# Interface mutations in a nanobody against nicotine blue oxidoreductase

## Sequences and site

Target, nicotine blue oxidoreductase (possibly one domain of it): MPRARNTSPPPDPARPPSTAPAASTAGLLLAAGAGRRLGGRPKALLTHRGRPLVEHAVRALWAGGCSRVYVVLGAASDEVRAHADLDGCVLVDSPHWADGMGSSLRAGLAALPRDGRYGAVLVSLVDQPGIGAAAVARVLAASGTGLAAAAYDGERGHPVLFGSDRWPDVARSAVGDRGARAYLTEHADALTLVECGDVAEAYDIDLPEDLSRLDGAGGPAARAAT

Starting nanobody, the first template: QVQLQESGGGLVQAGGSLRLSCAASERTDRILFMGWFRQAPGREREFLAQINWRIGIPYYAESVKDRTTISRDNAKNTVYLEMNNLNADDTGIYFCAAILRRGSSTSDEFDYWGQGTQVTVSS

Here is the predicted structure of the unmutated complex.
């Protein structure tokens, strides 16, 4: 009989396996960027179709099949927490976010539990709103050797799936602005590329001209939240 | 504190459908997820489904997702599980569970549980 409890029990090293969804995949959303080339607004809070980008990305990860979503925050973490609906997400601070994506990826991987509840992590970027649940689902389905990435016309992109046995090596190789690029290049022979160009578009929101890709970004109602 | 009460269990014919409900004792804006588990005699507890309480996005165990639906009714503070095409392997105790927000931290483990309701599938 499972126990009815008001609080989580403390961790017990000899305890049986977790009651979380077994062998599931956690989503890991990298959302720490300051939006420096966009006037310093956090990218996570840019509005698209009436919602912050971070909310779109989280919803895509859940709807695509991630059992949990971890969100890595850095620049303006307090503001993102105050203005985005991230209920149900595990929020992770990246105190060294300014050092680049590698630092944020390491912080996210370090926050994942090591008790076997997740067989893999699926890494997504907050600034790619053209990538939705269909691409997430397709990459999840192609997990093979525990290393898969979406491709767009043959070019590797996000999301990227890492089996849990790979997390220490991914964290060790994650440096600068490249995130996991070195790891993916080194392990190309094990990497499954999953073409997603028919269901997603891999553009980034990084420069002012990219804002035209966001629905409602030019409208008065859409900008009222900024 | 939230208390969870399952209902809708009992005897079901093979090929039939299971319809369970789980009421939370009070309305609470602190519920993050509601979920369903089951435990057959002599087996470990098995995750079936969960639903994000506020936005309604479900997540299903692969083994049952083709015949299972989880839904919620915020007005009744209730989560539901429907499962079709039942067979003898679906016999067991079905448990409702919840994850609640605690202060500024978020747990990813279900730590509030109902007492369970027995479902028995007969041939």
């Amino acid at each position: 009989m499972p126990r009815a409890r008001n609080t989580s029990p403390p961790p017990d090293p000899a305890r049986p396996p977790s009651t979380a969804p077994a062998a599931s995949t956690a989503g890991l959303l990298l959302a720490a960027g300051a939006g420096r080339r966009l006037g310093g607004r956090p990218k996570a809070l840019l509005t698209h179709r009436g919602r912050p980008l971070v909310e779109h990305a989280v919803r895509a990860l859940w709807a695509g099949g991630c059992s949990r979503v971890y969100v890595v925050l850095g620049a303006a973490s307090d503001e993102v927490r105050a203005h985005a609906d991230l209920d149900g997400c595990v929020l992770v601070d990246s105190p060294h976010w300014a050092d680049g994506m590698g630092s944020s990826l390491r912080a996210g991987l370090a926050a994942l539990p090591r008790d076997g509840r997740y067989g893999a992590v699926l890494v997504s970027l907050v600034d790619q709103p053209g990538i939705g649940a269909a691409a997430v689902a397709r990459v999840l389905a192609a997990s093979g050797t525990g290393l898969a990435a979406a491709a767009y016309d043959g070019e590797r992109g996000h999301p990227v799936l890492f089996g849990s046995d790979r997390w220490p090596d991914v964290a060790r190789s994650a440096v600068g602005d490249r995130g996991a690029r070195a790891y993916l290049t080194e392990h190309a022979d094990a990497l499954t590329l999953v073409e997603c160009g028919d269901v997603a578009e891999a553009y980034d929101i990084d420069l002012p001209e990219d804002l035209s890709r966001l629905d409602g970004a030019g409208g008065p109602a859409a900008r009222a939240a900024t | 504190q939230v208390q969870l009460q399952e209902s809708g269990g009992g005897l079901v014919q093979a090929g039939g459908s299971l319809r369970l409900s789980c009421a939370a004792s009070e309305r609470t804006d602190r519920i993050l997820f509601m979920g369903w588990f089951r435990q057959a005699p002599g087996r470990e507890r098995e995750f079936l489904a969960q639903i994000n309480w506020r936005i309604g996005i479900p997540y299903y165990a692969e083994s049952v997702k083709d015949r299972t639906t989880i839904s919620r009714d915020n007005a009744k503070n209730t989560v539901y599980l429907e499962m079709n095409n039942l067979n003898a392997d679906d016999t067991g105790i079905y448990f409702c569970a919840a994850i609640l927000r605690r202060g500024s931290s978020t747990s990813d483990e279900f730590d509030y549980w109902g007492q369970g309701t027995q479902v028995t599938v007969s041939s």

Residues are numbered sequentially along each chain, not by an antibody scheme. No binder described here has been made or tested: structures and outcomes alike are computed, and every binding effect is a prediction.

The target site mixes greasy and charged patches. Trp62, Ala63 and Arg59 lie on helices; Arg68, Tyr70, Val90 and Leu91 lie on strands; Asp85, Asp87, Gly88, Pro21 and Arg117 lie in loops. In the starting model, the binder's CDR2 places Ile57 on Trp62, Ile55 on Arg59 and Tyr59 along Pro21 and Gly65 to Ser67. Binder Arg54 and Arg101 form salt bridges with the target's acids, while Asp108 and Glu109 in CDR3 pair with Arg117.

## Round 1: R54K/I57W/I99R

This triple mutation changes two CDR2 residues and one in CDR3. It ranks far lower, and the template stays. Arg54 bridges target Asp85 and Asp87, Ile57 covers Trp62, and Ile99 just grazes Arg68. The variant has no reliable modelled pose, so its new contacts cannot be read. One plausible problem is Arg99, which brings positive charge towards the target's Arg68, but the three changes are not separated.

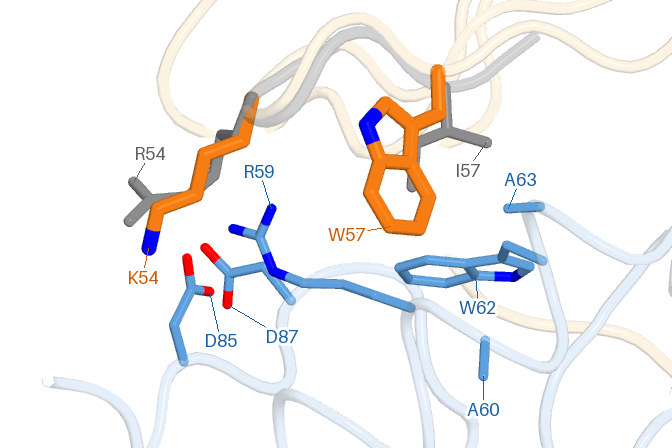
Close-up of I57W and R54K laid onto the earlier pose, with target Arg59, Trp62, Asp85 and Asp87 among the residues drawn; the old side chain is gray, the new one orange and the target blue. The close-ups each come from a single predicted structure, whose polar contacts are dashed; the discussion ignores those that don't recur across predictions.

## Round 2: R54K/R102Y

Lysine is placed at position 54 again, now with tyrosine at CDR3 position 102. The pair scores far below the template, which is kept. Lys54 retains the positive charge that Arg54 offers to Asp85 and Asp87, and Arg102 has no steady target contact to lose. The model again gives no dependable pose, and the known contacts do not explain the size of the drop.

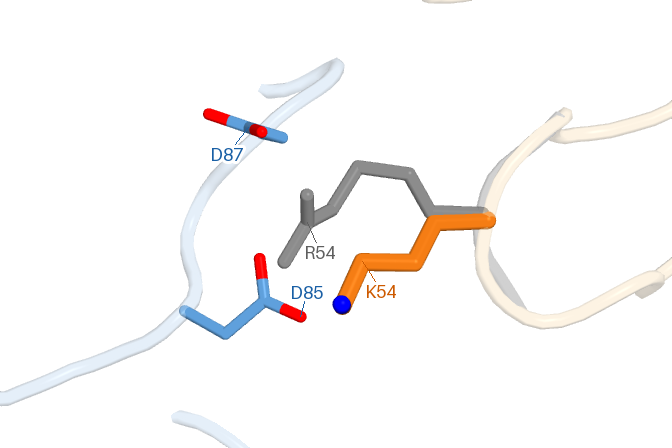
Close-up of R54K laid onto the earlier pose, with target Asp85 and Asp87.

## Round 3: Y59Q/D111Q

Here glutamine replaces Tyr59 at the end of CDR2 and Asp111 in CDR3. The variant ranks about level with the template, which is not replaced. Tyr59 lies against target Pro21, Gly65, Cys66 and Ser67. Gln59 instead packs against Trp62, and its side chain hydrogen-bonds to the backbone of Trp62 and Cys66. Position 111 has no steady contact either way. The pose also shifts, bringing Phe33 onto Arg68. The likely reading is an even trade: polar bonds gained, aromatic surface lost.

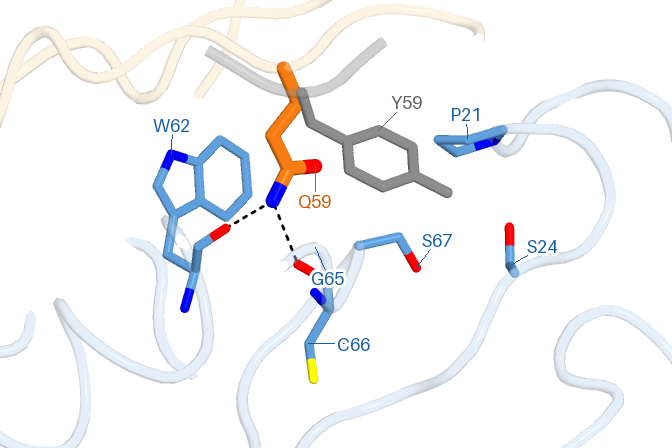
Close-up of Y59Q, with target Pro21, Trp62, Gly65, Cys66 and Ser67 among the residues drawn.

## Round 4: I99D/E109D

Both mutations put aspartate into CDR3. Predicted binding is far weaker, and the template stands. Glu109 forms a salt bridge with target Arg117, though it also sits near the like-charged Asp115. Asp109 keeps the charge on a shorter side chain, which may reach Arg117 less well. Asp99 would bring an acid near Arg68, yet that possible attraction does not rescue the variant. Without a trustworthy pose, neither change can be singled out.

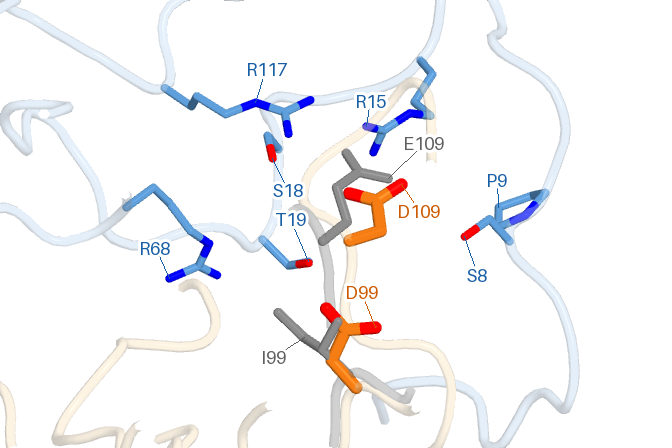
Close-up of E109D and I99D laid onto the earlier pose, with target Arg68 and Arg117 among the residues drawn.

## Round 5: L32M/I57Q/Y112H

One mutation falls in each CDR. Together they are expected to hurt badly, so the template is unchanged. Leu32 in CDR1 rests on target Asp87 and Gly88, Ile57 covers Trp62, and Tyr112 has no steady contact. No firm pose emerges for the variant. Polar Gln57 is probably a poorer partner for the greasy face of Trp62, although the other two changes may contribute.

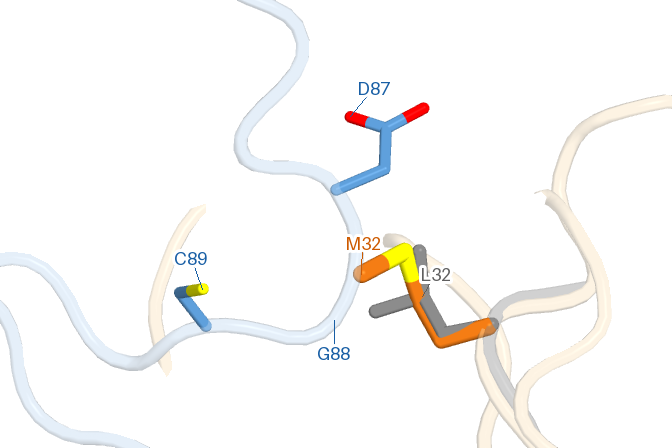
Close-up of L32M laid onto the earlier pose, with target Asp87, Gly88 and Cys89.

## Round 6: I55T/S107G

Threonine replaces Ile55 in CDR2 and glycine replaces Ser107 in CDR3. The variant ranks far below the template, which remains in place. Ile55 packs against the target's Arg59, whereas Ser107 makes no steady contact. Thr55 is smaller and more polar, so it may cover Arg59 less well. Glycine could also loosen the CDR3 loop, and the uncertain pose leaves the two effects entangled.

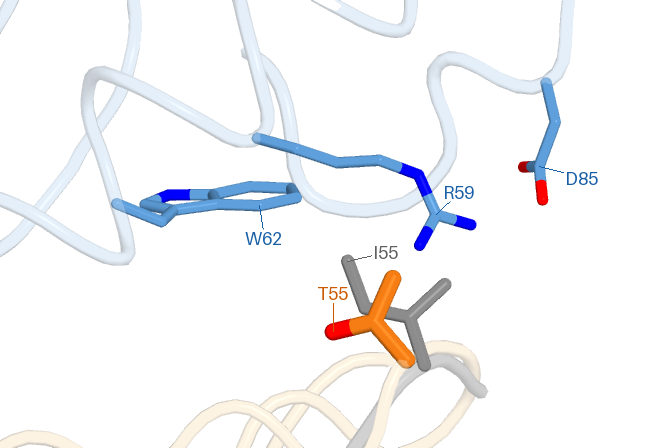
Close-up of I55T laid onto the earlier pose, with target Arg59, Trp62 and Asp85.

## Round 7: Q50L/R101L/D108Y

Three polar or charged residues give way to two leucines and a tyrosine. The predicted effect is strongly negative, and the template holds. The Gln50 side chain hydrogen-bonds to Arg68 and to the backbone of Ser67; Arg101 forms a salt bridge with Asp87; Asp108 pairs with Arg117 and hydrogen-bonds to Tyr70 and Tyr118. None of the replacements can supply the lost charges, which plausibly accounts for much of the fall. The pose is unreliable, and no single mutation can be blamed.

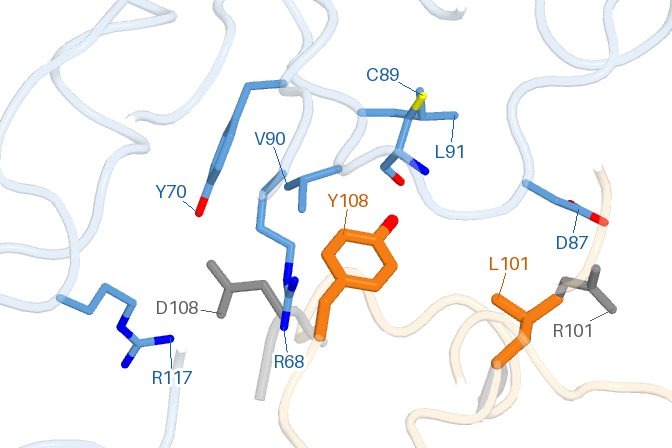
Close-up of D108Y and R101L laid onto the earlier pose, with target Arg68, Tyr70, Asp87 and Arg117 among the residues drawn.

## Round 8: I99Q/E109Y

The two CDR3 positions from round 4 change again, now to glutamine and tyrosine. This variant scores above the template and replaces it. Ile99 only brushes Arg68, while Gln99 hydrogen-bonds to it. Tyr109 gives up the salt bridge to Arg117 and touches Pro17 and Arg117 only lightly. The pose shifts, and Phe33 gains contact with Arg68. A neutral polar side chain may suit the edge of Arg68 better than a greasy one, but the share of each mutation is unknown.

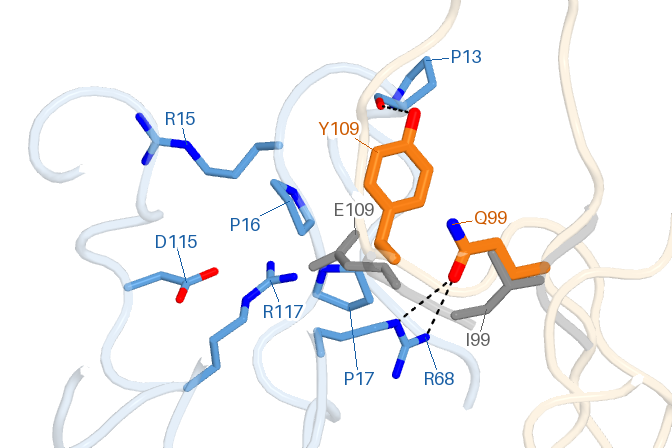
Close-up of E109Y and I99Q, with target Pro17, Arg68, Asp115 and Arg117 among the residues drawn.

## Round 9: F33I/R54K/Y109E

Mutations in all three CDRs now include a return to glutamate at 109. Predicted binding is stronger, and this becomes the template. Ile33 keeps Phe33's contacts with Trp62, Arg68 and Gly88. Lys54 holds the salt bridges to Asp85 and Asp87 and also packs against Asp85. Glu109 regains its bridge to Arg117, a natural pairing of opposite charges. In the shifted pose, the Thr106 side chain hydrogen-bonds to the backbone of Leu91, while Gln99 loses its bond to Arg68. The gain belongs to the combination.

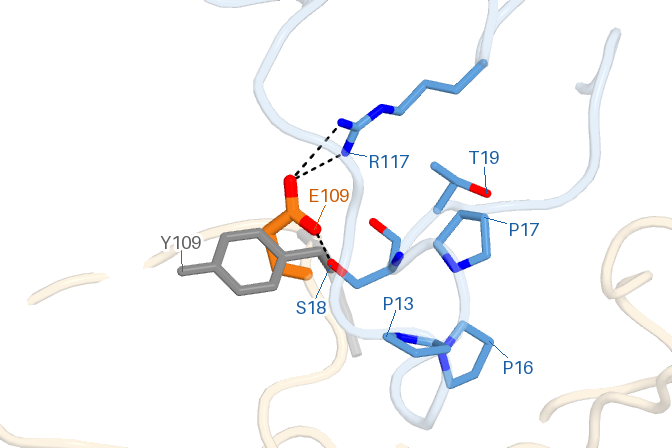
Close-up of Y109E, with target Pro17, Thr19 and Arg117 among the residues drawn.

## Round 10: I33F/T106V

Phenylalanine returns at 33, and valine replaces Thr106 in CDR3. The variant ranks lower, and the template is retained. Phe33 touches the same three target residues as Ile33. Val106, however, loses both the hydrogen bond to Leu91's backbone and the packing on that residue. Valine's side chain cannot hydrogen-bond, a likely part of the cost. Gln99 recovers its bond to Arg68, but this does not make up the difference.

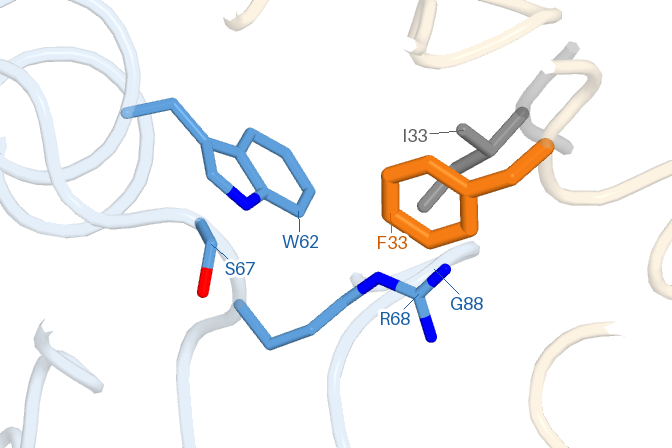
Close-up of I33F, with target Trp62, Ser67, Arg68 and Gly88.

## Round 11: N52L/F110Y

Leucine replaces Asn52 in CDR2, and tyrosine replaces Phe110 in CDR3. The pair is expected to help and becomes the template. Both Asn52 and Leu52 pack against Trp62, but leucine offers that aromatic ring a greasier partner, a plausible source of the gain. Tyr110 makes the same slight contacts with Thr19 and Arg68 as Phe110. Trp113 also gains packing on Pro11. The two mutations are not tested apart.

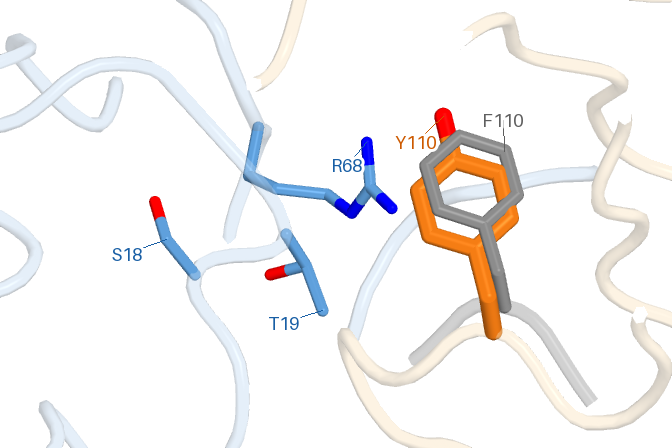
Close-up of F110Y, with target Ser18, Thr19 and Arg68.

## Round 12: I33F/K54R/Q99I

All three positions return to their starting residues. The result scores far below the template, which stays. Ile33 packs on Arg68 and Gly88, Lys54 bridges Asp85 and Asp87, and Gln99 lightly touches Arg68 and Gly88. The variant's pose is not dependable. Arginine keeps the charge at 54, so charge alone does not explain the loss; the three residues may work as a set in this template.

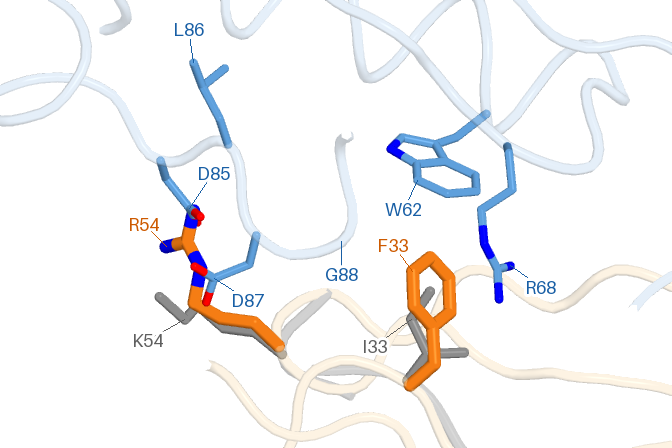
Close-up of I33F and K54R laid onto the earlier pose, with target Trp62, Arg68, Asp85 and Asp87 among the residues drawn.

## Round 13: K54R/Y110F

Two earlier changes are reversed, one in CDR2 and one in CDR3. Predicted binding is far weaker, and the template does not change. Arg54 still bridges Asp85 and Asp87 but no longer packs on Asp85, while Phe110 packs on Thr19. The pose shifts, and Thr106 loses its hydrogen bond and packing at Leu91. That loss may matter more than the local changes, though its cause cannot be assigned to either mutation.

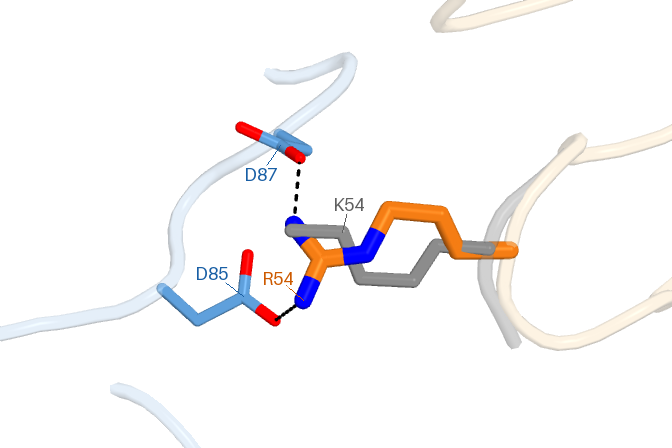
Close-up of K54R, with target Asp85 and Asp87.

## Round 14: I57L/R101F

Leucine replaces Ile57, and phenylalanine replaces Arg101. The variant ranks far lower, leaving the template as it was. Leu57 packs on Trp62 and Ala63 just as Ile57 does. Phe101 has no steady target contact, so the salt bridge from Arg101 to Asp87 disappears. An uncharged ring cannot replace that pairing, probably a major loss. Arg30 forms a new bridge to Asp87 in the shifted pose, without restoring the rank.

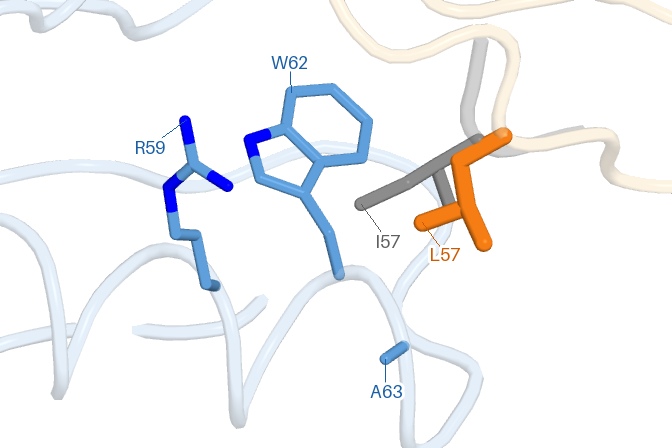
Close-up of I57L, with target Arg59, Trp62 and Ala63.

## Final design

The best design is the template from round 11, which scores far above the starting nanobody. It carries F33I, N52L, R54K, I99Q and F110Y; position 109 is glutamate, as at the start.

Final nanobody: QVQLQESGGGLVQAGGSLRLSCAASERTDRILIMGWFRQAPGREREFLAQILWKIGIPYYAESVKDRTTISRDNAKNTVYLEMNNLNADDTGIYFCAAQLRRGSSTSDEYDYWGQGTQVTVSS

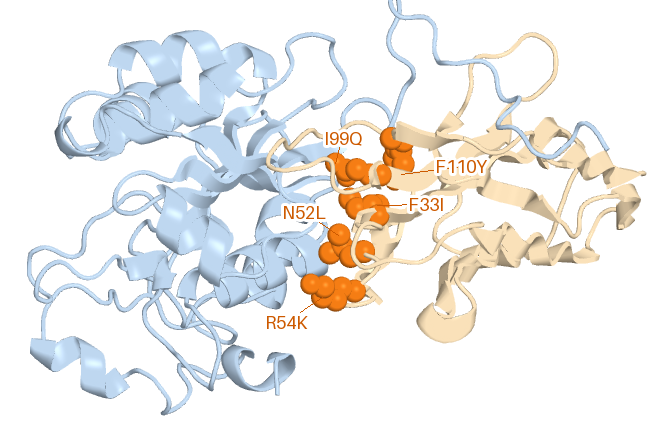
The whole final complex, with the target in pale blue, the binder in pale orange and the side chains that differ from the start as orange spheres.

## What this target wants from a binder

The predictions favor a greasy CDR2 surface over Trp62, Ala63 and Arg59. Ile57, Ile55 and Leu52 provide it in the final model, and the variants that replace either isoleucine all fall, though always alongside other mutations. Position 59 is more tolerant: tyrosine and glutamine appear nearly equivalent in the one comparison.

Positive charge belongs opposite Asp85 and Asp87. Arg101 fills this role throughout, and both uncharged replacements accompany large losses. Lys54 is favored in the later template but fails in two early combinations, so its value seems to depend on its surroundings.

Negative charge suits Arg117, through Asp108 and Glu109. Tyr109 is tolerated in one improved variant, so that second acid is helpful rather than clearly essential. Near Arg68, the predictions favor a neutral polar residue such as Gln99 over arginine, aspartate or isoleucine. At 106, a side chain able to hydrogen-bond to Leu91's backbone looks useful, as threonine does.

What to avoid is stripping charge from 101 or 108, placing polar residues over Trp62 at 57, or assuming that a conservative swap is safe. Since every round combines mutations, these preferences remain predictions to be tested one position at a time.